The starting design is a 94-residue helical minibinder directed at a MarR family transcriptional regulator from Oceanispirochaeta. Every structure and outcome described here is computed, and none is measured.

Target sequence: MQHYLIPHYFYRFHYLLMRDFKPACAEEYKLNRTQGKTLMVLRCKGSRTMSELVCDLNIEKGSMTTVVDHLISRKLALRKRDQKDRRRVIIDLTASGRALAEALVNEKNNHILKKLDQLGEERKESVNDFLTILRESIDIWETHSES

Starting binder: QRKYDPTEDEIDEGKDALQFYLAFNGLNVRLADLGPPVKEAERKLLRAEHEKTEETRAEAEEAAQAVAARAGDPKTSAALLSALLDLIEFQFER

Here is the predicted structure of the unmutated complex.
């Protein structure tokens, strides 16, 4: 009954996939792991409130504030008010922050491809088949949820 | 003999993986809200996986109990402990 182990396999898969991710551009800019993850989240999800970032990064609010203040001091991020709701303060990337975040995302994607290459071509094809199944499952379950 | 000592980066990535694992198990629990026991529990989980000894397994199980005790209600505490113990058992299977 291996299907009940889906969460366990994703736990180990994620950890082993990412534990050795050491992007060269993070080292060049002397970013710690959380600072780099924050830039990538902002690039991938767009502008975020502090509360949203706290959830995204799964760290304490005080720690998230420290990270954001460091990124702002390095001119990689900025605070601004949400145009749709002026009471909301959002964190967004500067032009320099976006360029660095894109470099980090590219290095992350290349790292993942390198790790998958270690599996061999047959297993890589199996991973692609699995991603298709995941996509189809999402479509099916969203249809049932909407009906 | 000295136990495997995971790096801060390894512990951080392990915590991210653990947060995903809890979400997959349907647990609405933020590890950041459970305080200092979480970092130590992740360290012990990584040691147990690396060393695969009865001693490191027992330490991971004890750390899981410490994390579960941080949950605010008995139902959440029991579910969290069950998920963590199940993860430890999985890590010892080969």
């Amino acid at each position: 009954m291996q299907h009940y182990l889906i969460p366990h396999y994703f736990y180990r898969f994620h950890y082993l996939l990412m534990r050795d991710f050491k992007p060269a551009c993070a080292e060049e800019y002397k970013l710690n792991r959380t600072q780099g993850k924050t830039l990538m989240v902002l690039r991938c999800k767009g502008s975020r409130t502090m509360s949203e970032l706290v959830c995204d990064l799964n760290i304490e609010k005080g720690s998230m504030t420290t990270v954001v203040d460091h990124l702002i001091s390095r001119k990689l991020a900025l605070r601004k008010r949400d145009q749709k709701d002026r009471r909301r303060v959002i964190i967004d990337l500067t032009a320099s922050g976006r360029a660095l975040a894109e470099a980090l995302v590219n290095e992350k994607n290349n790292h993942i491809l390198k790790k998958l290459d270690q599996l061999g071509e047959e297993r890589k094809e199996s991973v692609n088949d699995f991603l298709t199944i995941l996509r189809e499952s999402i479509d099916i379950w969203e249809t049932h949820s909407e009906s | 003999q000295r136990k495997y000592d995971p790096t801060e980066d390894e512990i951080d990535e392990g915590k991210d993986a653990l947060q995903f694992y809890l979400a997959f198990n349907g647990l609405n629990v933020r590890l950041a809200d459970l305080g200092p026991p979480v970092k130590e529990a992740e360290r012990k989980l990584l040691r147990a996986e690396h060393e695969k000894t009865e001693e490191t397994r027992a330490e991971a199980e004890e750390a899981a109990q410490a994390v579960a005790a941080r949950a605010g209600d008995p139902k959440t505490s029991a579910a969290l402990l069950s998920a963590l113990l199940d993860l430890i058992e999985f890590q010892f299977e080969r």

The binder lays its first helix against a helical stretch of the target running from Pro7 to Arg19. Binder Ala17, Leu18, Tyr21 and Phe24 cover target Pro7, Phe10, Tyr11 and His14, while binder Glu10, Glu13 and Asp16 pair with the target's basic Arg19, Arg33 and Lys37. Helices 2 and 4 add contacts around target His8, Tyr11 and Arg12, and the loop after helix 1 reaches target Ile59. Each round mutates the best design so far, called the reference.

## Round 1: positions 13, 24 and 42

With Glu13→Ser/Phe24→Tyr/Glu42→Trp, the predicted interface is far worse than that of the reference, here the starting design. Glu13 had formed salt bridges with target Arg33 and Lys37, Phe24 had rested on target Pro7 and Phe10, and Glu42 had hydrogen-bonded to target Tyr11. The variant cannot be placed reliably, so the damaging change is unidentified.

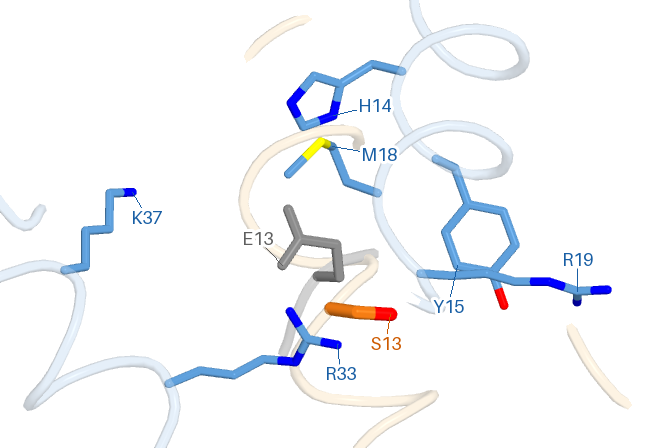
Glu13→Ser, with the old side chain in gray, the new one in orange, and target His14, Tyr15, Met18, Arg19, Arg33 and Lys37 in blue. Dashes in these pictures mark polar contacts in a single prediction; a bond that most other predictions lack is treated as absent in the text.

## Round 2: positions 31 and 90

Judged against the reference, Leu31→Pro/Phe90→Leu confers diminished predicted binding. Leu31 had no lasting target contact, whereas Phe90 lay against target Leu5, His8 and Tyr9. No dependable binding geometry emerges. Proline may restrict the loop, or leucine may cover less surface than the aromatic ring. Neither is kept.

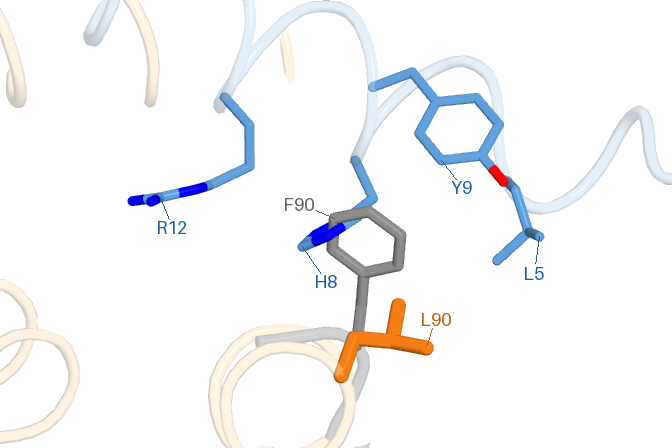
Phe90→Leu beside target Leu5, His8, Tyr9 and Arg12.

## Round 3: positions 13, 31 and 90

Relative to the reference, Glu13→Val/Leu31→Asn/Phe90→Tyr makes the design a better predicted binder, and all three mutations carry forward. Val13 gives up glutamate's salt bridges and its hydrogen bond to target His14, yet sits against target Tyr15, Met18, Arg19 and Arg33. A compact nonpolar group plausibly suits the ring, thioether and arginine stems there. Asn31 only grazes target Asn58, and Tyr90 keeps target Leu5 and His8 but leaves Tyr9. Binder Glu42, Leu45 and Gln91 also close on target Tyr11. The credit belongs to the combination.

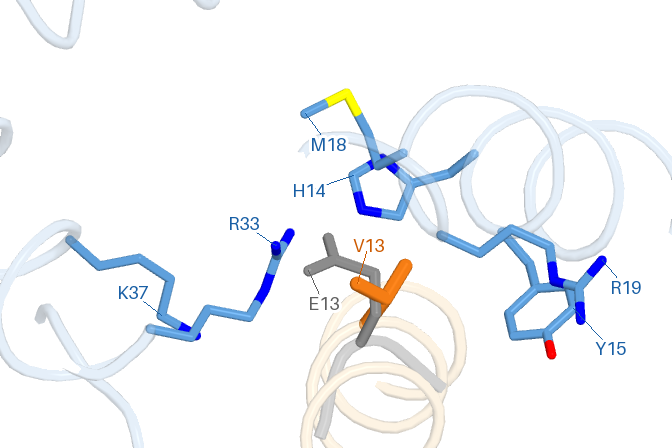
Glu13→Val among target His14, Tyr15, Met18, Arg19, Arg33 and Lys37.

## Round 4: positions 14 and 45

If Gly14→Ile/Leu45→Ile is made, predicted binding goes down, and the pair is dropped. Ile14 reaches target Tyr11, which glycine scarcely met, but Ile45 withdraws from that ring, and binder Glu42 loses its hydrogen bond and packing there. The new contact apparently fails to repay those surrendered.

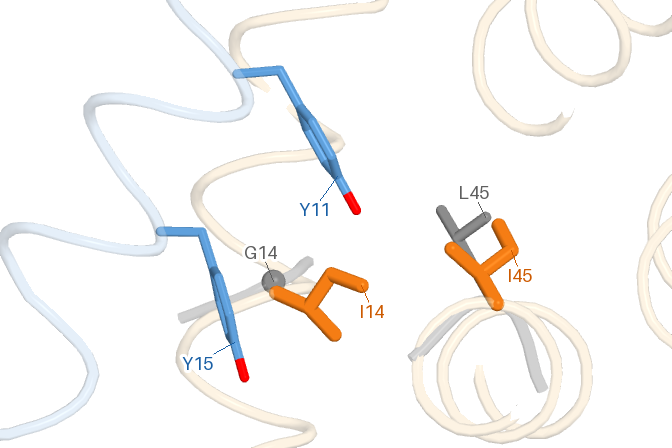
Gly14→Ile/Leu45→Ile with target Tyr11 and Tyr15.

## Round 5: positions 10 and 94

Once Glu10→Tyr/Arg94→Trp is introduced, the design is expected to bind far more weakly, so the reference stands. Tryptophan removes a positive charge that lay close to target Arg12, which might seem helpful, but tyrosine cannot reproduce the salt bridge from Glu10 to target Arg19. The lost ion pair or the added bulk could be responsible; the modelled complex is too uncertain to tell.

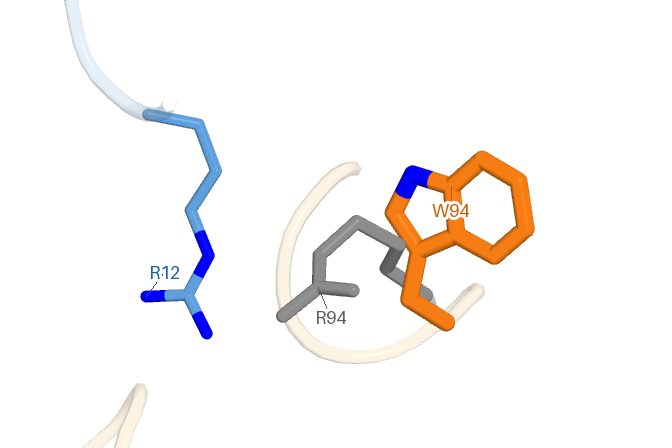
Arg94→Trp near target Arg12, with the variant superimposed on the reference pose.

## Round 6: position 87

The interface computed for Leu87→Phe is worse than that of the reference, and leucine stays. Phenylalanine retains the contact with target Tyr11 and adds target His8, but binder Tyr21, Leu45 and Gln91 all lose their hold on Tyr11. This single mutation suggests that a larger side chain can crowd out neighbors sharing the same target ring.

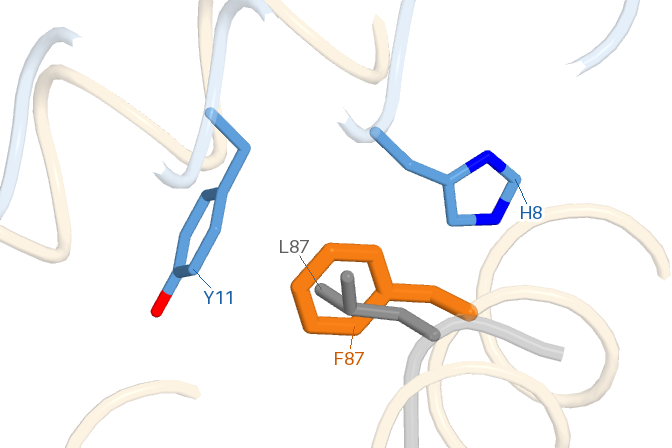
Leu87→Phe beside target His8 and Tyr11.

## Round 7: position 17

Compared with the reference, Ala17→Ser confers improved predicted binding and is adopted. Alanine simply leaned on target Tyr11 and His14. Serine still meets Tyr11 while hydrogen-bonding to His14 and to the backbone of target Tyr15, and binder Gln19 regains contact with target Asn58. The likely advantage is a hydroxyl that finds polar partners with very little added volume.

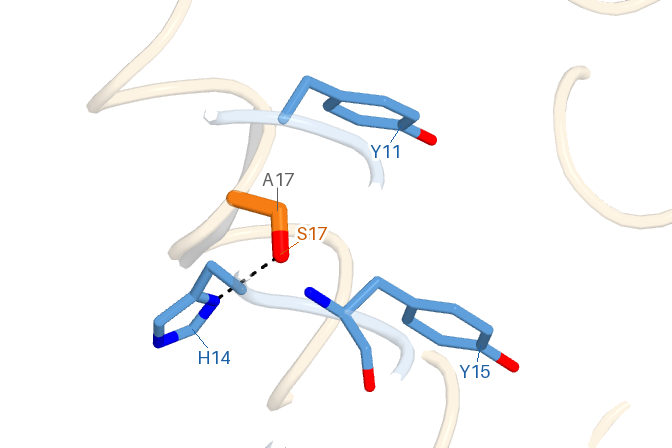
Ala17→Ser with target Tyr11, His14 and Tyr15.

## Round 8: positions 10, 16 and 91

Glu10→Gln/Asp16→Tyr/Gln91→Asn makes the design a far poorer predicted binder than the reference and is set aside. Gln10 forfeits the salt bridge to target Arg19, and Tyr16 merely lies against target Lys37, whose charge aspartate had matched. The shorter Asn91 hardly reaches target Tyr11. Removing acids opposite a basic surface is a plausible cause, although no change is isolated.

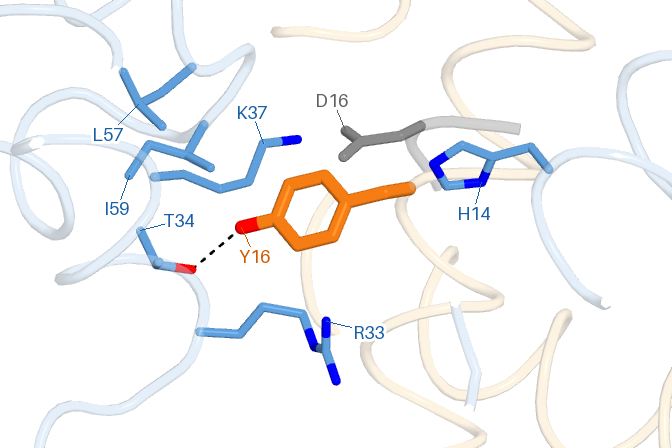
Asp16→Tyr amid target His14, Arg33, Thr34, Lys37, Leu57 and Ile59.

## Round 9: positions 16 and 45

When Asp16→Phe/Leu45→Val is made, modelled binding falls steeply, leaving the reference in place. Phe16 trades the salt bridge with target Lys37 for contact with target His14, and Val45 nearly loses target Tyr11. These losses echo rounds 8 and 4 respectively, suggesting that charge matters at position 16 and leucine's reach at position 45.

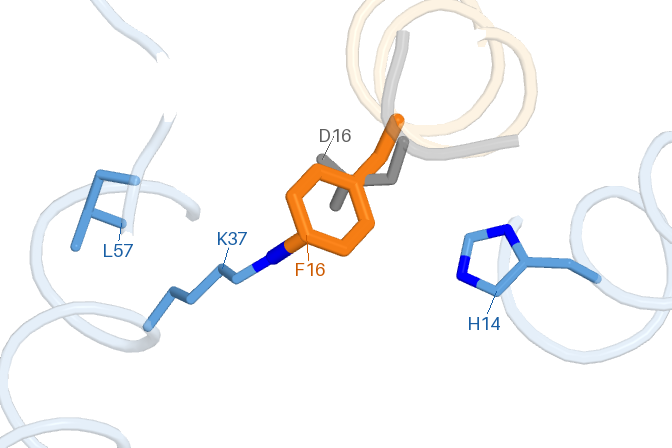
Asp16→Phe near target His14, Lys37 and Leu57.

## Round 10: positions 14 and 25

With Gly14→Val/Asn25→Ser in place, the design is predicted to bind more tightly and becomes the reference. Val14 settles on target Tyr15, which glycine only brushed, while residue 25 stays at the margin of target Pro7. Elsewhere binder Asp9 meets target Arg33 and binder Arg30 hydrogen-bonds to the backbone of target Val54, though binder Val13 leaves Arg33 and Glu42 leaves target Tyr11.

Filling the space beside Tyr15 is a reasonable, unproven explanation. In round 4, isoleucine at position 14 met Tyr11 instead and came with a mutation of Leu45. The Glu42 contacts disappear in both rounds, so their loss alone probably does not explain that earlier decline.

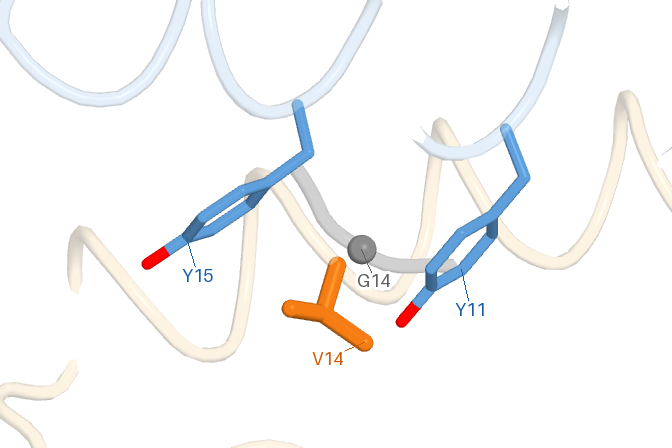
Gly14→Val beside target Tyr11 and Tyr15.

## Round 11: positions 24, 30 and 87

For Phe24→Lys/Arg30→Val/Leu87→Gln, the predicted interface is much worse than the reference's, and nothing is retained. Polar groups replace the nonpolar ones covering target Pro7, Phe10 and Tyr11, and valine's side chain cannot supply arginine's hydrogen bonds to target Val54 and Asn58. Any of these could hurt, but the variant has no trustworthy placement from which to judge.

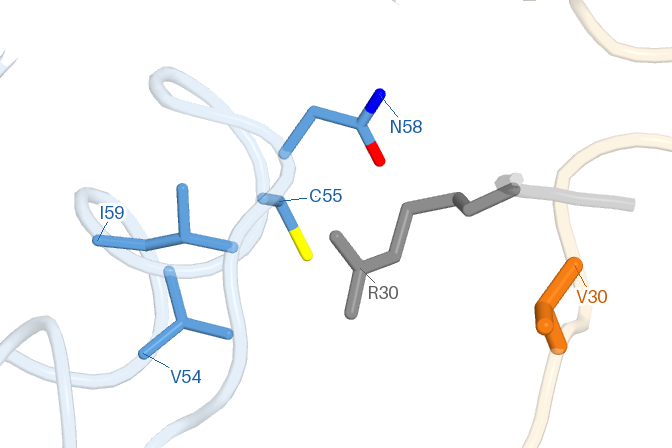
Arg30→Val near target Val54, Cys55, Asn58 and Ile59, with the variant overlaid on the reference pose.

## Round 12: positions 10, 13 and 32

Set against the reference, Glu10→Gln/Val13→Thr/Ala32→Gln confers greatly diminished predicted binding and is discarded. Glu10 by now only skims target Tyr15, as does its replacement. Thr13 preserves valine's contacts and adds a hydrogen bond to target Arg33. Gln32 gains one to the backbone of target Ile59, but binder residues 30 to 32 lose their hydrogen bonds to target Val54 and Asn58. Disruption of this loop network, or a polar group at position 13, may outweigh the new bonds.

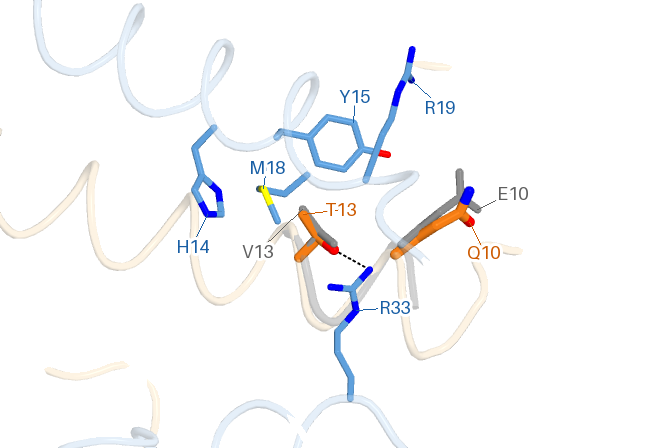
Glu10→Gln/Val13→Thr with target His14, Tyr15, Met18, Arg19 and Arg33.

## Round 13: positions 13, 17 and 90

Relative to the reference, Val13→Gln/Ser17→Met/Tyr90→Leu yields a much poorer binder in the prediction and goes no further. Long side chains replace compact ones facing target His14, Tyr15 and Met18, serine's hydroxyl disappears, and the ring against target Leu5 and His8 is removed. Crowding is conceivable, but no reliable complex is available to show it.

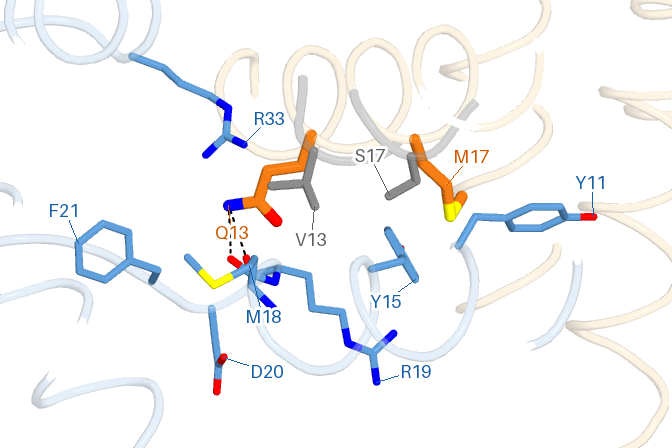
Val13→Gln/Ser17→Met among target residues including Tyr11, Tyr15, Met18, Arg19 and Arg33.

## Round 14: position 15

If Lys15→His is made, computed binding drops, so lysine remains. Although it sits near the like charge of target Lys37, lysine hydrogen-bonds to the backbone of target Leu57 and Asn58. Histidine relieves the charge opposition but holds only Asn58. The long, flexible donor seems worth its electrostatic cost.

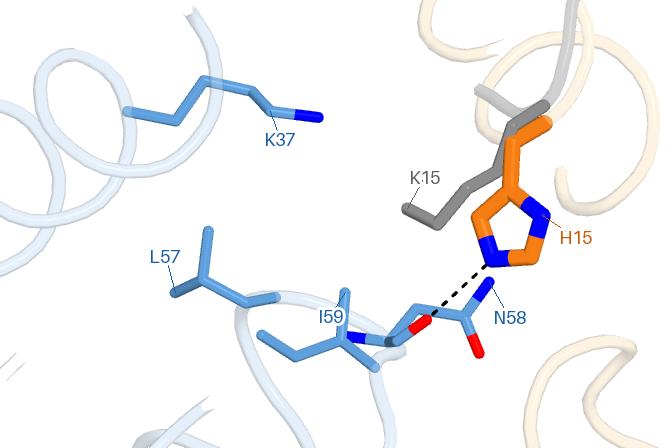
Lys15→His beside target Lys37, Leu57, Asn58 and Ile59.

## Round 15: position 83

Once Ala83→Leu is introduced, the design becomes a weaker predicted binder, and alanine is kept. Neither side chain engages the target consistently, so direct contacts do not explain the result. Hydrogen bonds from binder Lys15, Arg30 and Asn31 to target Asn58 are lost, with Asn31 bonding through its backbone instead, which hints at an indirect shift within the binder.

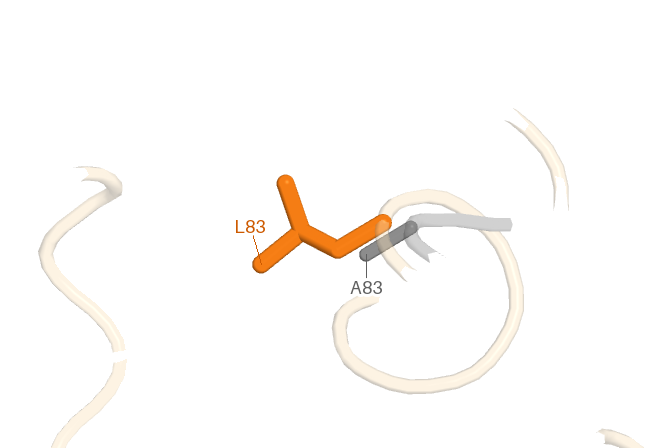
Ala83→Leu, with no target residue near enough to be drawn.

## The resulting design

The best design is the reference established in round 10, carrying Glu13→Val/Gly14→Val/Ala17→Ser/Asn25→Ser/Leu31→Asn/Phe90→Tyr. It is predicted to bind far better than the starting design, and its interface is modelled with confidence.

Final binder: QRKYDPTEDEIDVVKDSLQFYLAFSGLNVRNADLGPPVKEAERKLLRAEHEKTEETRAEAEEAAQAVAARAGDPKTSAALLSALLDLIEYQFER

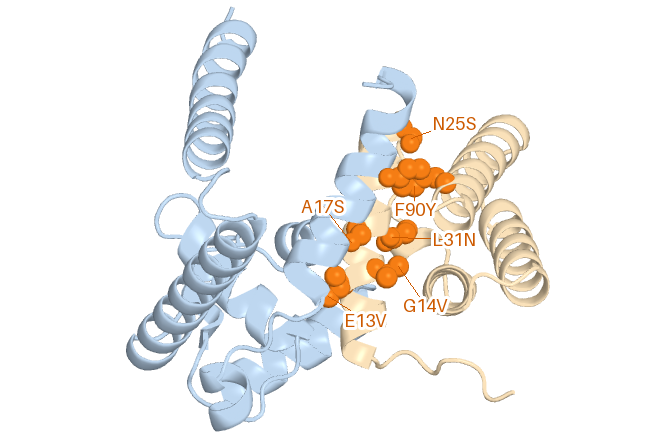
The whole final complex, with the target in pale blue, the binder in pale orange, and side chains that differ from the start as orange spheres.

The predictions favor compact side chains in the middle of binder helix 1: valines at 13 and 14 against target Tyr15, and serine at 17 bonding to target His14. Only the serine's benefit is isolated. Around these, they favor aromatic rings at binder 21, 24 and 90 over the target stretch from Leu5 to Tyr11, and leucines at 45 and 87. On the polar side, they favor an acid at binder 16 opposite target Lys37, with binder Lys15, Arg30, Asn31 and a small Ala32 hydrogen-bonding around target Asn58.

The predictions argue against extra bulk at binder 83 or 87 and against trading Lys15 for a shorter donor. Less directly, through combined mutations, they disfavor aromatic replacements for Asp16, polar replacements for Val13, Phe24 or Leu87, and any new contact bought by loosening the hydrogen bonds around target Asn58.